# Mutating a nanobody against a RelE/StbE toxin

The target is an mRNA interferase toxin of the RelE/StbE family, from a Verrucomicrobiota type II toxin-antitoxin system.

Target sequence: MKTPRYDVEIGSNAQKQTDSLDAVIGASIERKILWLSENASSLIHRRLVGMPRNLEGLCKVRLGDYRILYWIYPEKKLIRIYRVQHRSEVYRDF

The site spans a strand near the toxin's N-terminus and the neighbouring helical surface. The binder is a 123-residue nanobody.

Starting sequence: EVQLVESGGGLVQPGGSLRLSCAASGFTFLFYSMSWVRQAPGKGLEWVATIYSGSSKIDYVDSVKGRFTISRDNAKKSLYLQMNSLRAEDTAVYYCAATPYSFRSGRRGPTYRGQGTLVTVSS

This is the structural model for those sequences.
């Protein structure tokens, strides 16, 4: 039996960050998030350690030099996308 | 270039059903809230329904609740409106619209809007 696909909520920061990328990278980010939503229940989600309390539980997934930061809520079958940034920038504000 | 192309409009009797579609291209569809807005003859634009970025939230204007269902297919970059129990007052040109996700997005008009598809509900 197939596991159900997760819903996705895109945060305003993630949207702004993706809008600032060139179209090819933006499309790749979109495809990766869809892949994440389709496979969420079968994946090991890599939690970031040492996060501030307001970012507790934040996970990451890689796409080339880019990182997608997200929360996962299995009880709601929901992924909330927090940030989409180049690896050199993604942790700067923590 | 951004395109939003509506289809599925037509003539239908009261109590009937129609399904509208909107094909999107040229932007990161997943990241946009998608709406249906309509314009009845001689009237202004009326918001009908929104399905938010991703697909996690849905809102409807009260007059269509229980009769209309908005949905989206993010892989196909498509937006839909299933309209059941149609009434004469639902007669309008229906437009597909896209807005960026934001807690303040309702304070601005849509970033993109299609050309519309006509729905006529008449005996």
């Amino acid at each position: 039996m197939k596991t159900p696909r997760y819903d996705v909520e895109i945060g305003s920061n993630a949207q702004k960050q993706t809008d600032s990328l060139d179209a090819v990278i933006g499309a790749s980010i979109e495809r990766k998030i869809l892949w994440l939503s389709e496979n969420a229940s079968s994946l090991i989600h890599r939690r970031l350690v040492g996060m501030p309390r307001n970012l507790e539980g934040l996970c990451k997934v890689r796409l080339g030099d880019y990182r997608i930061l997200y929360w996962i809520y299995p009880e709601k079958k929901l992924i909330r996308i927090y940030r989409v940034q180049h690896r050199s920038e993604v942790y700067r504000d923590f | 270039e951004v395109q939003l192309v509506e289809s599925g409009g037509g003539l239908v009797q009261p109590g009937g059903s129609l399904r509208l579609s909107c094909a999107a291209s040229g932007f990161t569809f997943l990241f946009y809230s998608m709406s249906w807005v309509r314009q009845a003859p001689g009237k202004g634009l009326e918001w009908v329904a929104t399905i938010y970025s991703g697909s996690s939230k849905i809102d409807y204007v009260d007059s269509v609740k229980g009769r209309f269902t908005i949905s989206r297919d993010n892989a196909k970059k498509s937006l839909y409106l299933q309209m059941n129990s149609l009434r004469a007052e639902d007669t309008a040109v229906y437009y597909c619209a896209a807005t960026p996700y934001s807690f303040r997005s309702g304070r601005r008009g849509p970033t993109y809007r299609g050309q519309g598809t006509l729905v006529t509900v008449s005996s």

Numbering is sequential along each chain. All structures and changes in binding are predictions, not measurements. Each design is made from, and compared with, the best so far, called the reference.

## Design 1

Problem: What does Y101W in CDR3 do?

Solution: Predicted binding is weaker. Binder Y101 makes a backbone hydrogen bond with target Q15, whereas the mutant cannot be placed reliably, leaving the cause unclear.

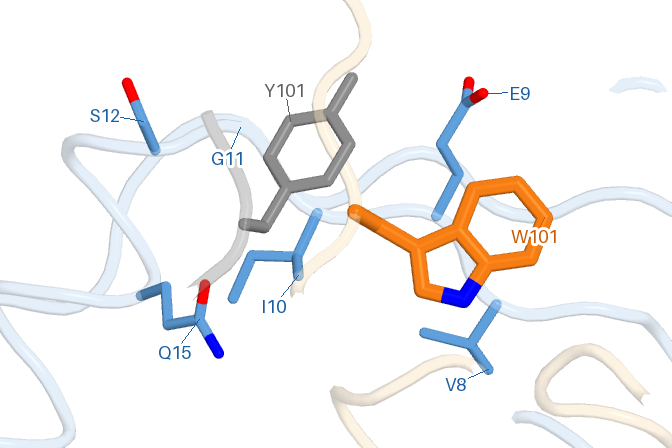
Y101W near target I10 and Q15, with the old side chain gray, the new one orange and target residues blue. The close-ups each come from a single predicted structure, whose polar contacts are dashed; the text goes by what most predictions agree on, which may be fewer bonds.

## Design 2

Problem: How does S56R in CDR2 fare?

Solution: It brings a predicted loss. Binder S56 rests against target E9. Arginine could in principle pair with that acid, but no dependable pose emerges.

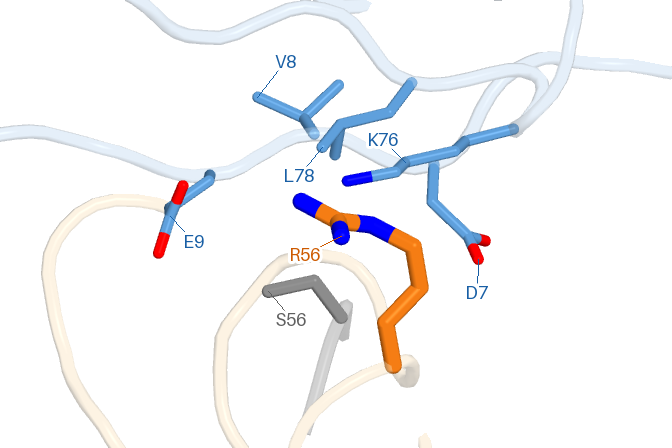
S56R laid onto the reference pose, near target D7, E9 and K76.

## Design 3

Problem: What follows from Y32D+S56I, in CDR1 and CDR2?

Solution: Predicted binding is much weaker. In the reference, Y32 grazes target Q15 and D19, and S56 meets target E9. Aspartate might repel D19, but the new pose is uncertain and neither mutation is isolated.

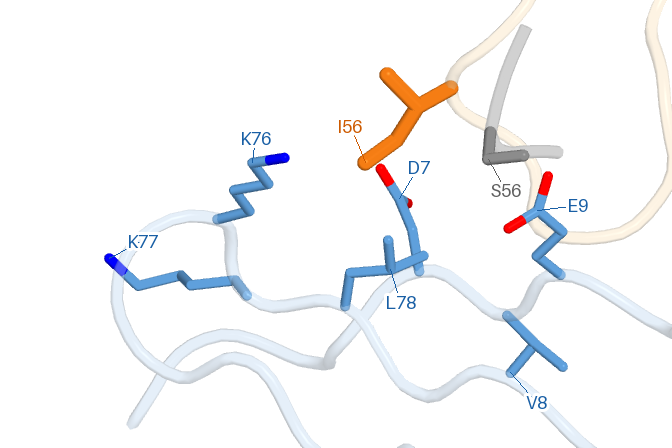
S56I laid onto the reference pose, near target D7 and E9.

## Design 4

Problem: What is the effect of T28Y in CDR1?

Solution: The modelled interface improves, and this becomes the reference. Threonine touches only target G26, while tyrosine also reaches T18 and E30, so its ring probably covers the helical surface better.

The pose shifts too. Binder L30 and F31 gain contact with target V8, and binder S53 hydrogen-bonds to V8's backbone. In exchange, L30 leaves target I10 and F31 leaves target Q15.

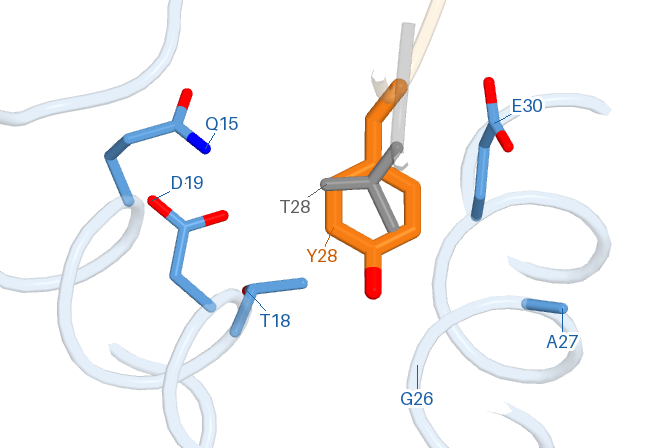
T28Y beside target T18, G26 and E30.

## Design 5

Problem: How does F31Q+G54W, in CDR1 and CDR2, compare?

Solution: The predicted loss is large. Binder F31 lies against hydrophobic target V8, I10 and I33, and binder G54 has a backbone hydrogen bond with target D7. The mutant docks differently: Q31 hydrogen-bonds to target E30 and touches L34, while W54 covers target E30, I33 and L34. Either mutation could be responsible.

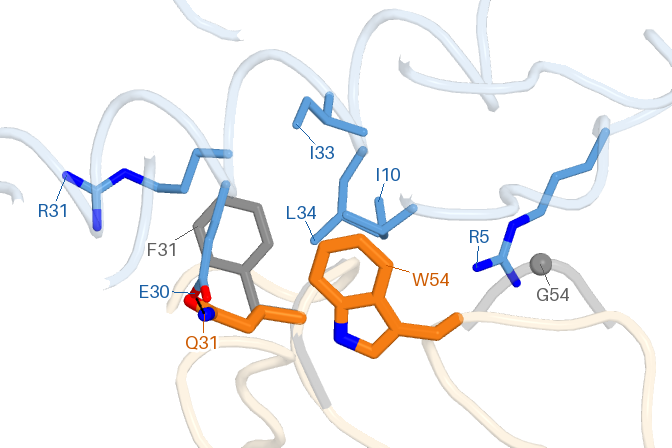
F31Q+G54W near target E30, I33 and L34, with the old binder laid onto the new pose.

## Design 6

Problem: With Y28 present, what does Y101W do?

Solution: It is predicted to weaken binding. Binder Y101 now lies along target D7, V8 and E9, pairing backbones with I10. Tryptophan merely brushes target Q15, and contacts elsewhere rearrange. The larger ring seems to fit poorly along the strand.

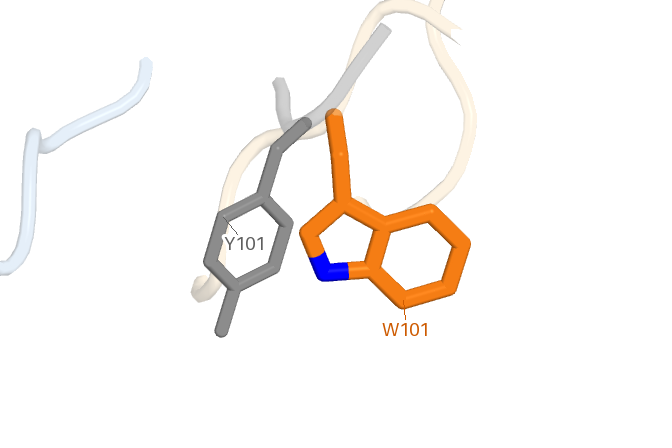
Y101W, with the old binder laid onto the new pose.

## Design 7

Problem: What happens with Y28N in CDR1?

Solution: Predicted binding weakens sharply, with no trustworthy pose. Small, polar asparagine probably cannot replace the ring's packing against target T18, G26 and E30.

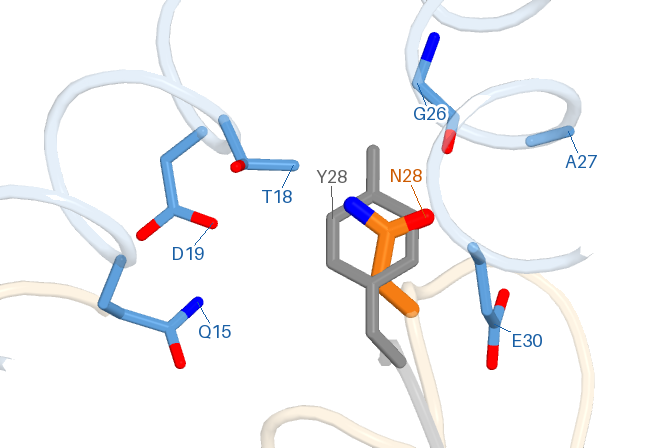
Y28N beside target T18, G26 and E30.

## Design 8

Problem: How does F103G in CDR3 affect the interface?

Solution: The modelled interface deteriorates. Binder F103 contacts target E9, I10, G11, R80 and I81, with a backbone hydrogen bond to E9. Glycine keeps no consistent contact and the pose shifts, suggesting that the ring helps anchor CDR3.

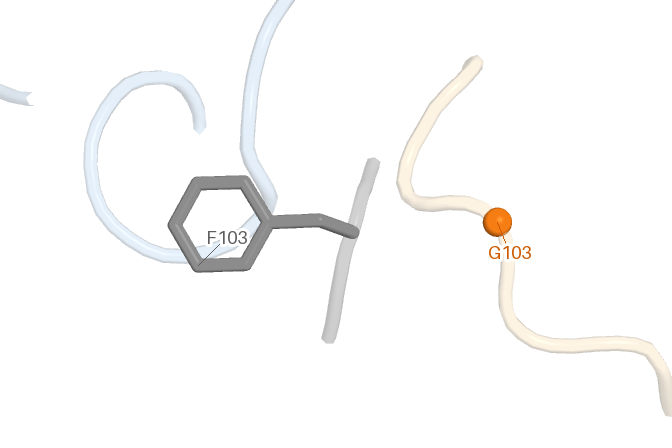
F103G, with the old binder laid onto the new pose.

## Design 9

Problem: What does G54F in CDR2 do?

Solution: It causes a large predicted loss and leaves the pose unresolved. Binder G54 has a backbone hydrogen bond with target D7, and that close approach may leave no room for a ring.

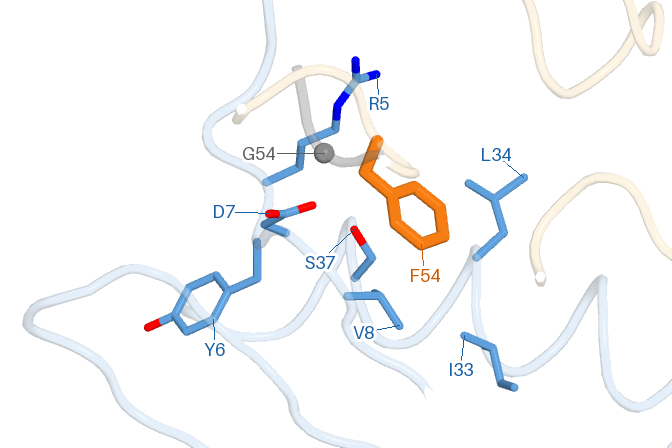
G54F near target D7, V8 and L34.

## Design 10

Problem: How does G54P fare?

Solution: Predicted binding is far weaker, and the binder finds no reliable placement. Proline restricts the backbone and lacks an amide hydrogen, so it may disrupt the geometry that lets glycine bond to target D7.

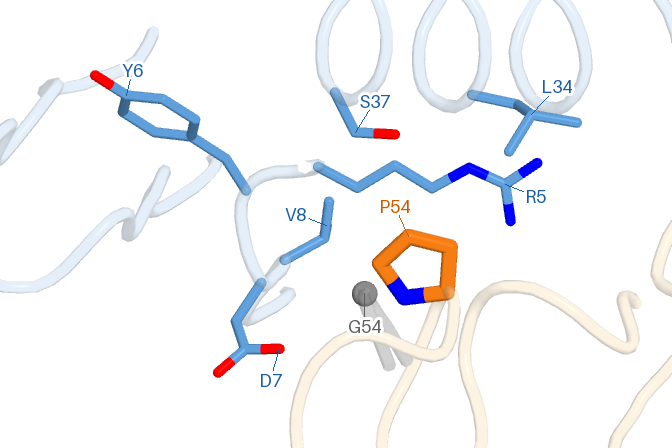
G54P near target Y6, D7 and V8.

## Design 11

Problem: What follows from L30F in CDR1?

Solution: The modelled interface deteriorates greatly. Phenylalanine keeps leucine's contacts with target V8, E30, I33 and L34 and adds S37, so local contacts do not explain the result. Elsewhere, binder F31 trades target V8 for T18 and E30, Y101 loses target D7, and S102 loses its hydrogen bond to target I10. The extra bulk may nudge the binder off the strand.

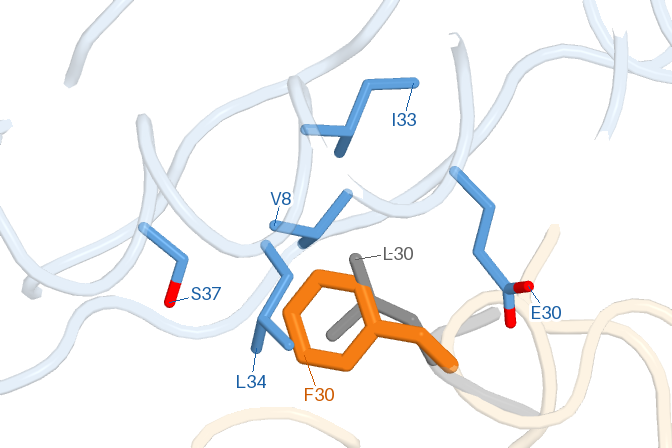
L30F among target V8, I33, L34 and S37.

## Design 12

Problem: How does Y28L compare?

Solution: It gives a predicted loss. Leucine retains target G26 and E30 but exchanges T18 for A27. The pose shifts, and binder S53 and G54 lose their hydrogen bonds to the target strand. Hydrophobicity alone apparently cannot substitute for tyrosine's shape and reach.

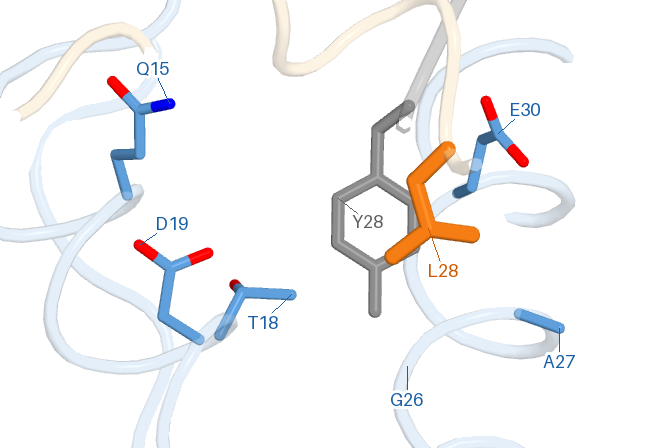
Y28L beside target T18, G26, A27 and E30.

## Design 13

Problem: What is the effect of L30Y?

Solution: It is predicted to weaken binding severely, and no convincing pose remains. Leucine's niche among target V8, E30, I33 and L34 seems ill suited to either aromatic ring tried.

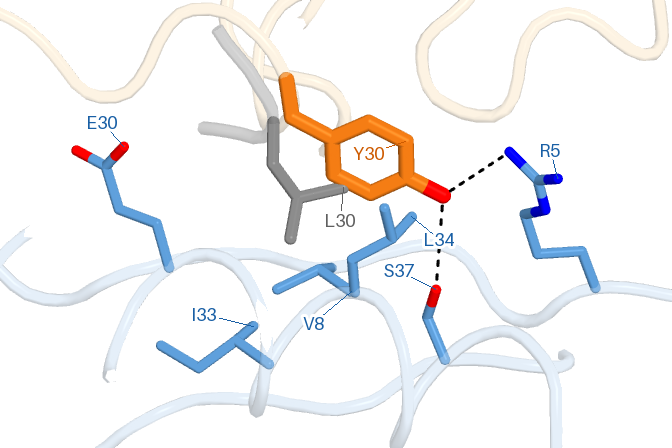
L30Y among target V8, E30, I33 and L34.

## Design 14

Problem: What happens with F31V in CDR1?

Solution: A large predicted loss follows, with an uncertain pose. Valine is hydrophobic but probably too short to span target V8, I10 and I33 as phenylalanine does.

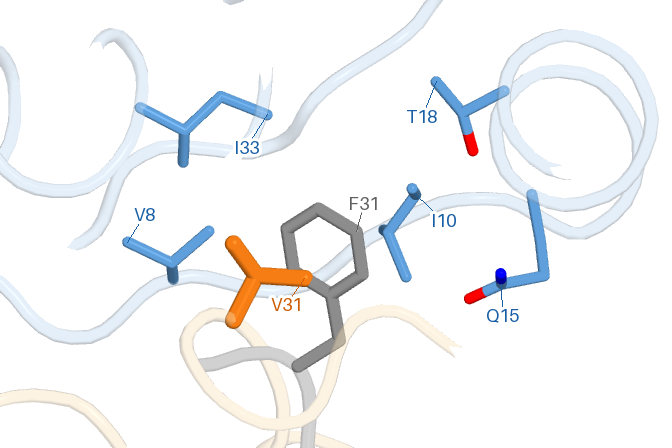
F31V near target V8, I10 and I33.

## Design 15

Problem: How does Y52S+S56R in CDR2 fare?

Solution: Predicted binding is stronger, and both mutations join the reference. Binder Y52 only skims target D7, whereas S52 hydrogen-bonds to it. Binder R56 gives up serine's hydrogen bond to D7, bonds to the backbone of target R5, and lies against target Y6, D7 and K77.

Plausibly, S52 takes over the D7 bond while arginine extends the interface. S56R alone gives a predicted loss in design 2, but that design also lacks Y28, so neither mutation can take sole credit.

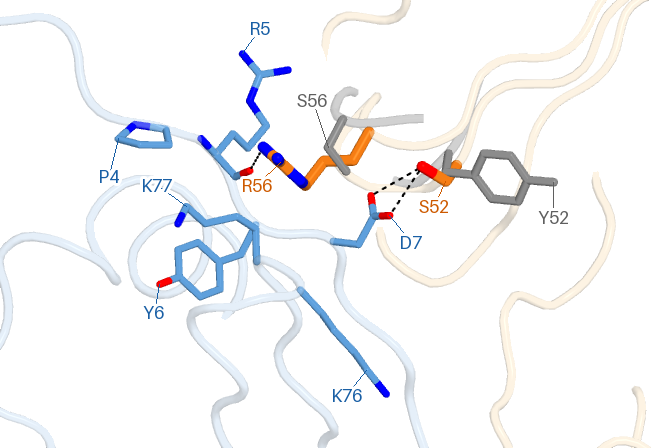
Y52S+S56R beside target R5, Y6, D7 and K77.

## Design 16

Problem: What does S53T in CDR2 do?

Solution: It yields a predicted gain and is carried forward. Threonine keeps serine's hydrogen bond to the backbone of target V8, while binder Y32 gains one to target Q15. The branched side chain may steady the loop, though its own contacts reveal no cause.

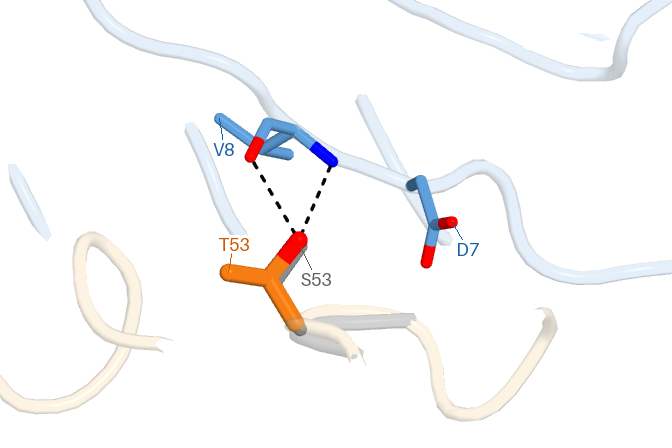
S53T beside target D7 and V8.

## What this target wants from a binder

The best design is T28Y+Y52S+S53T+S56R, with predicted binding far stronger than at the start and a confidently modelled interface.

Final sequence: EVQLVESGGGLVQPGGSLRLSCAASGFYFLFYSMSWVRQAPGKGLEWVATISTGSRKIDYVDSVKGRFTISRDNAKKSLYLQMNSLRAEDTAVYYCAATPYSFRSGRRGPTYRGQGTLVTVSS

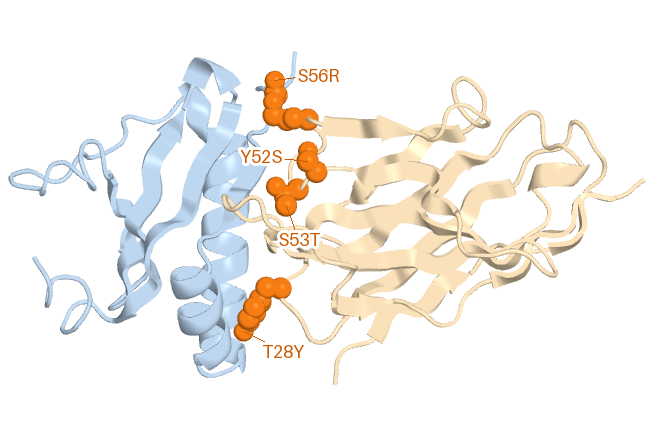
The final complex, with the target pale blue, the binder pale orange and mutated side chains as orange spheres.

On the helical surface, the predictions favor closely fitted CDR1 side chains: tyrosine at 28 across target T18, G26 and E30, leucine at 30 against target I33 and L34, and phenylalanine at 31 against target I10, T18 and I33. Target E30 also makes backbone hydrogen bonds with CDR1 and a salt bridge with binder K77.

Along the strand, they favor small CDR2 residues that hydrogen-bond to target D7 and V8: serine at 52, threonine at 53 and glycine at 54. Arginine at 56 is favored in the company of S52 and Y28. In CDR3, they favor keeping Y101 and F103 around target E9 and I10.

The predictions argue against aromatic rings at binder position 30, smaller side chains at 28, 31 or 103, tryptophan at 101, and bulk or proline at 54.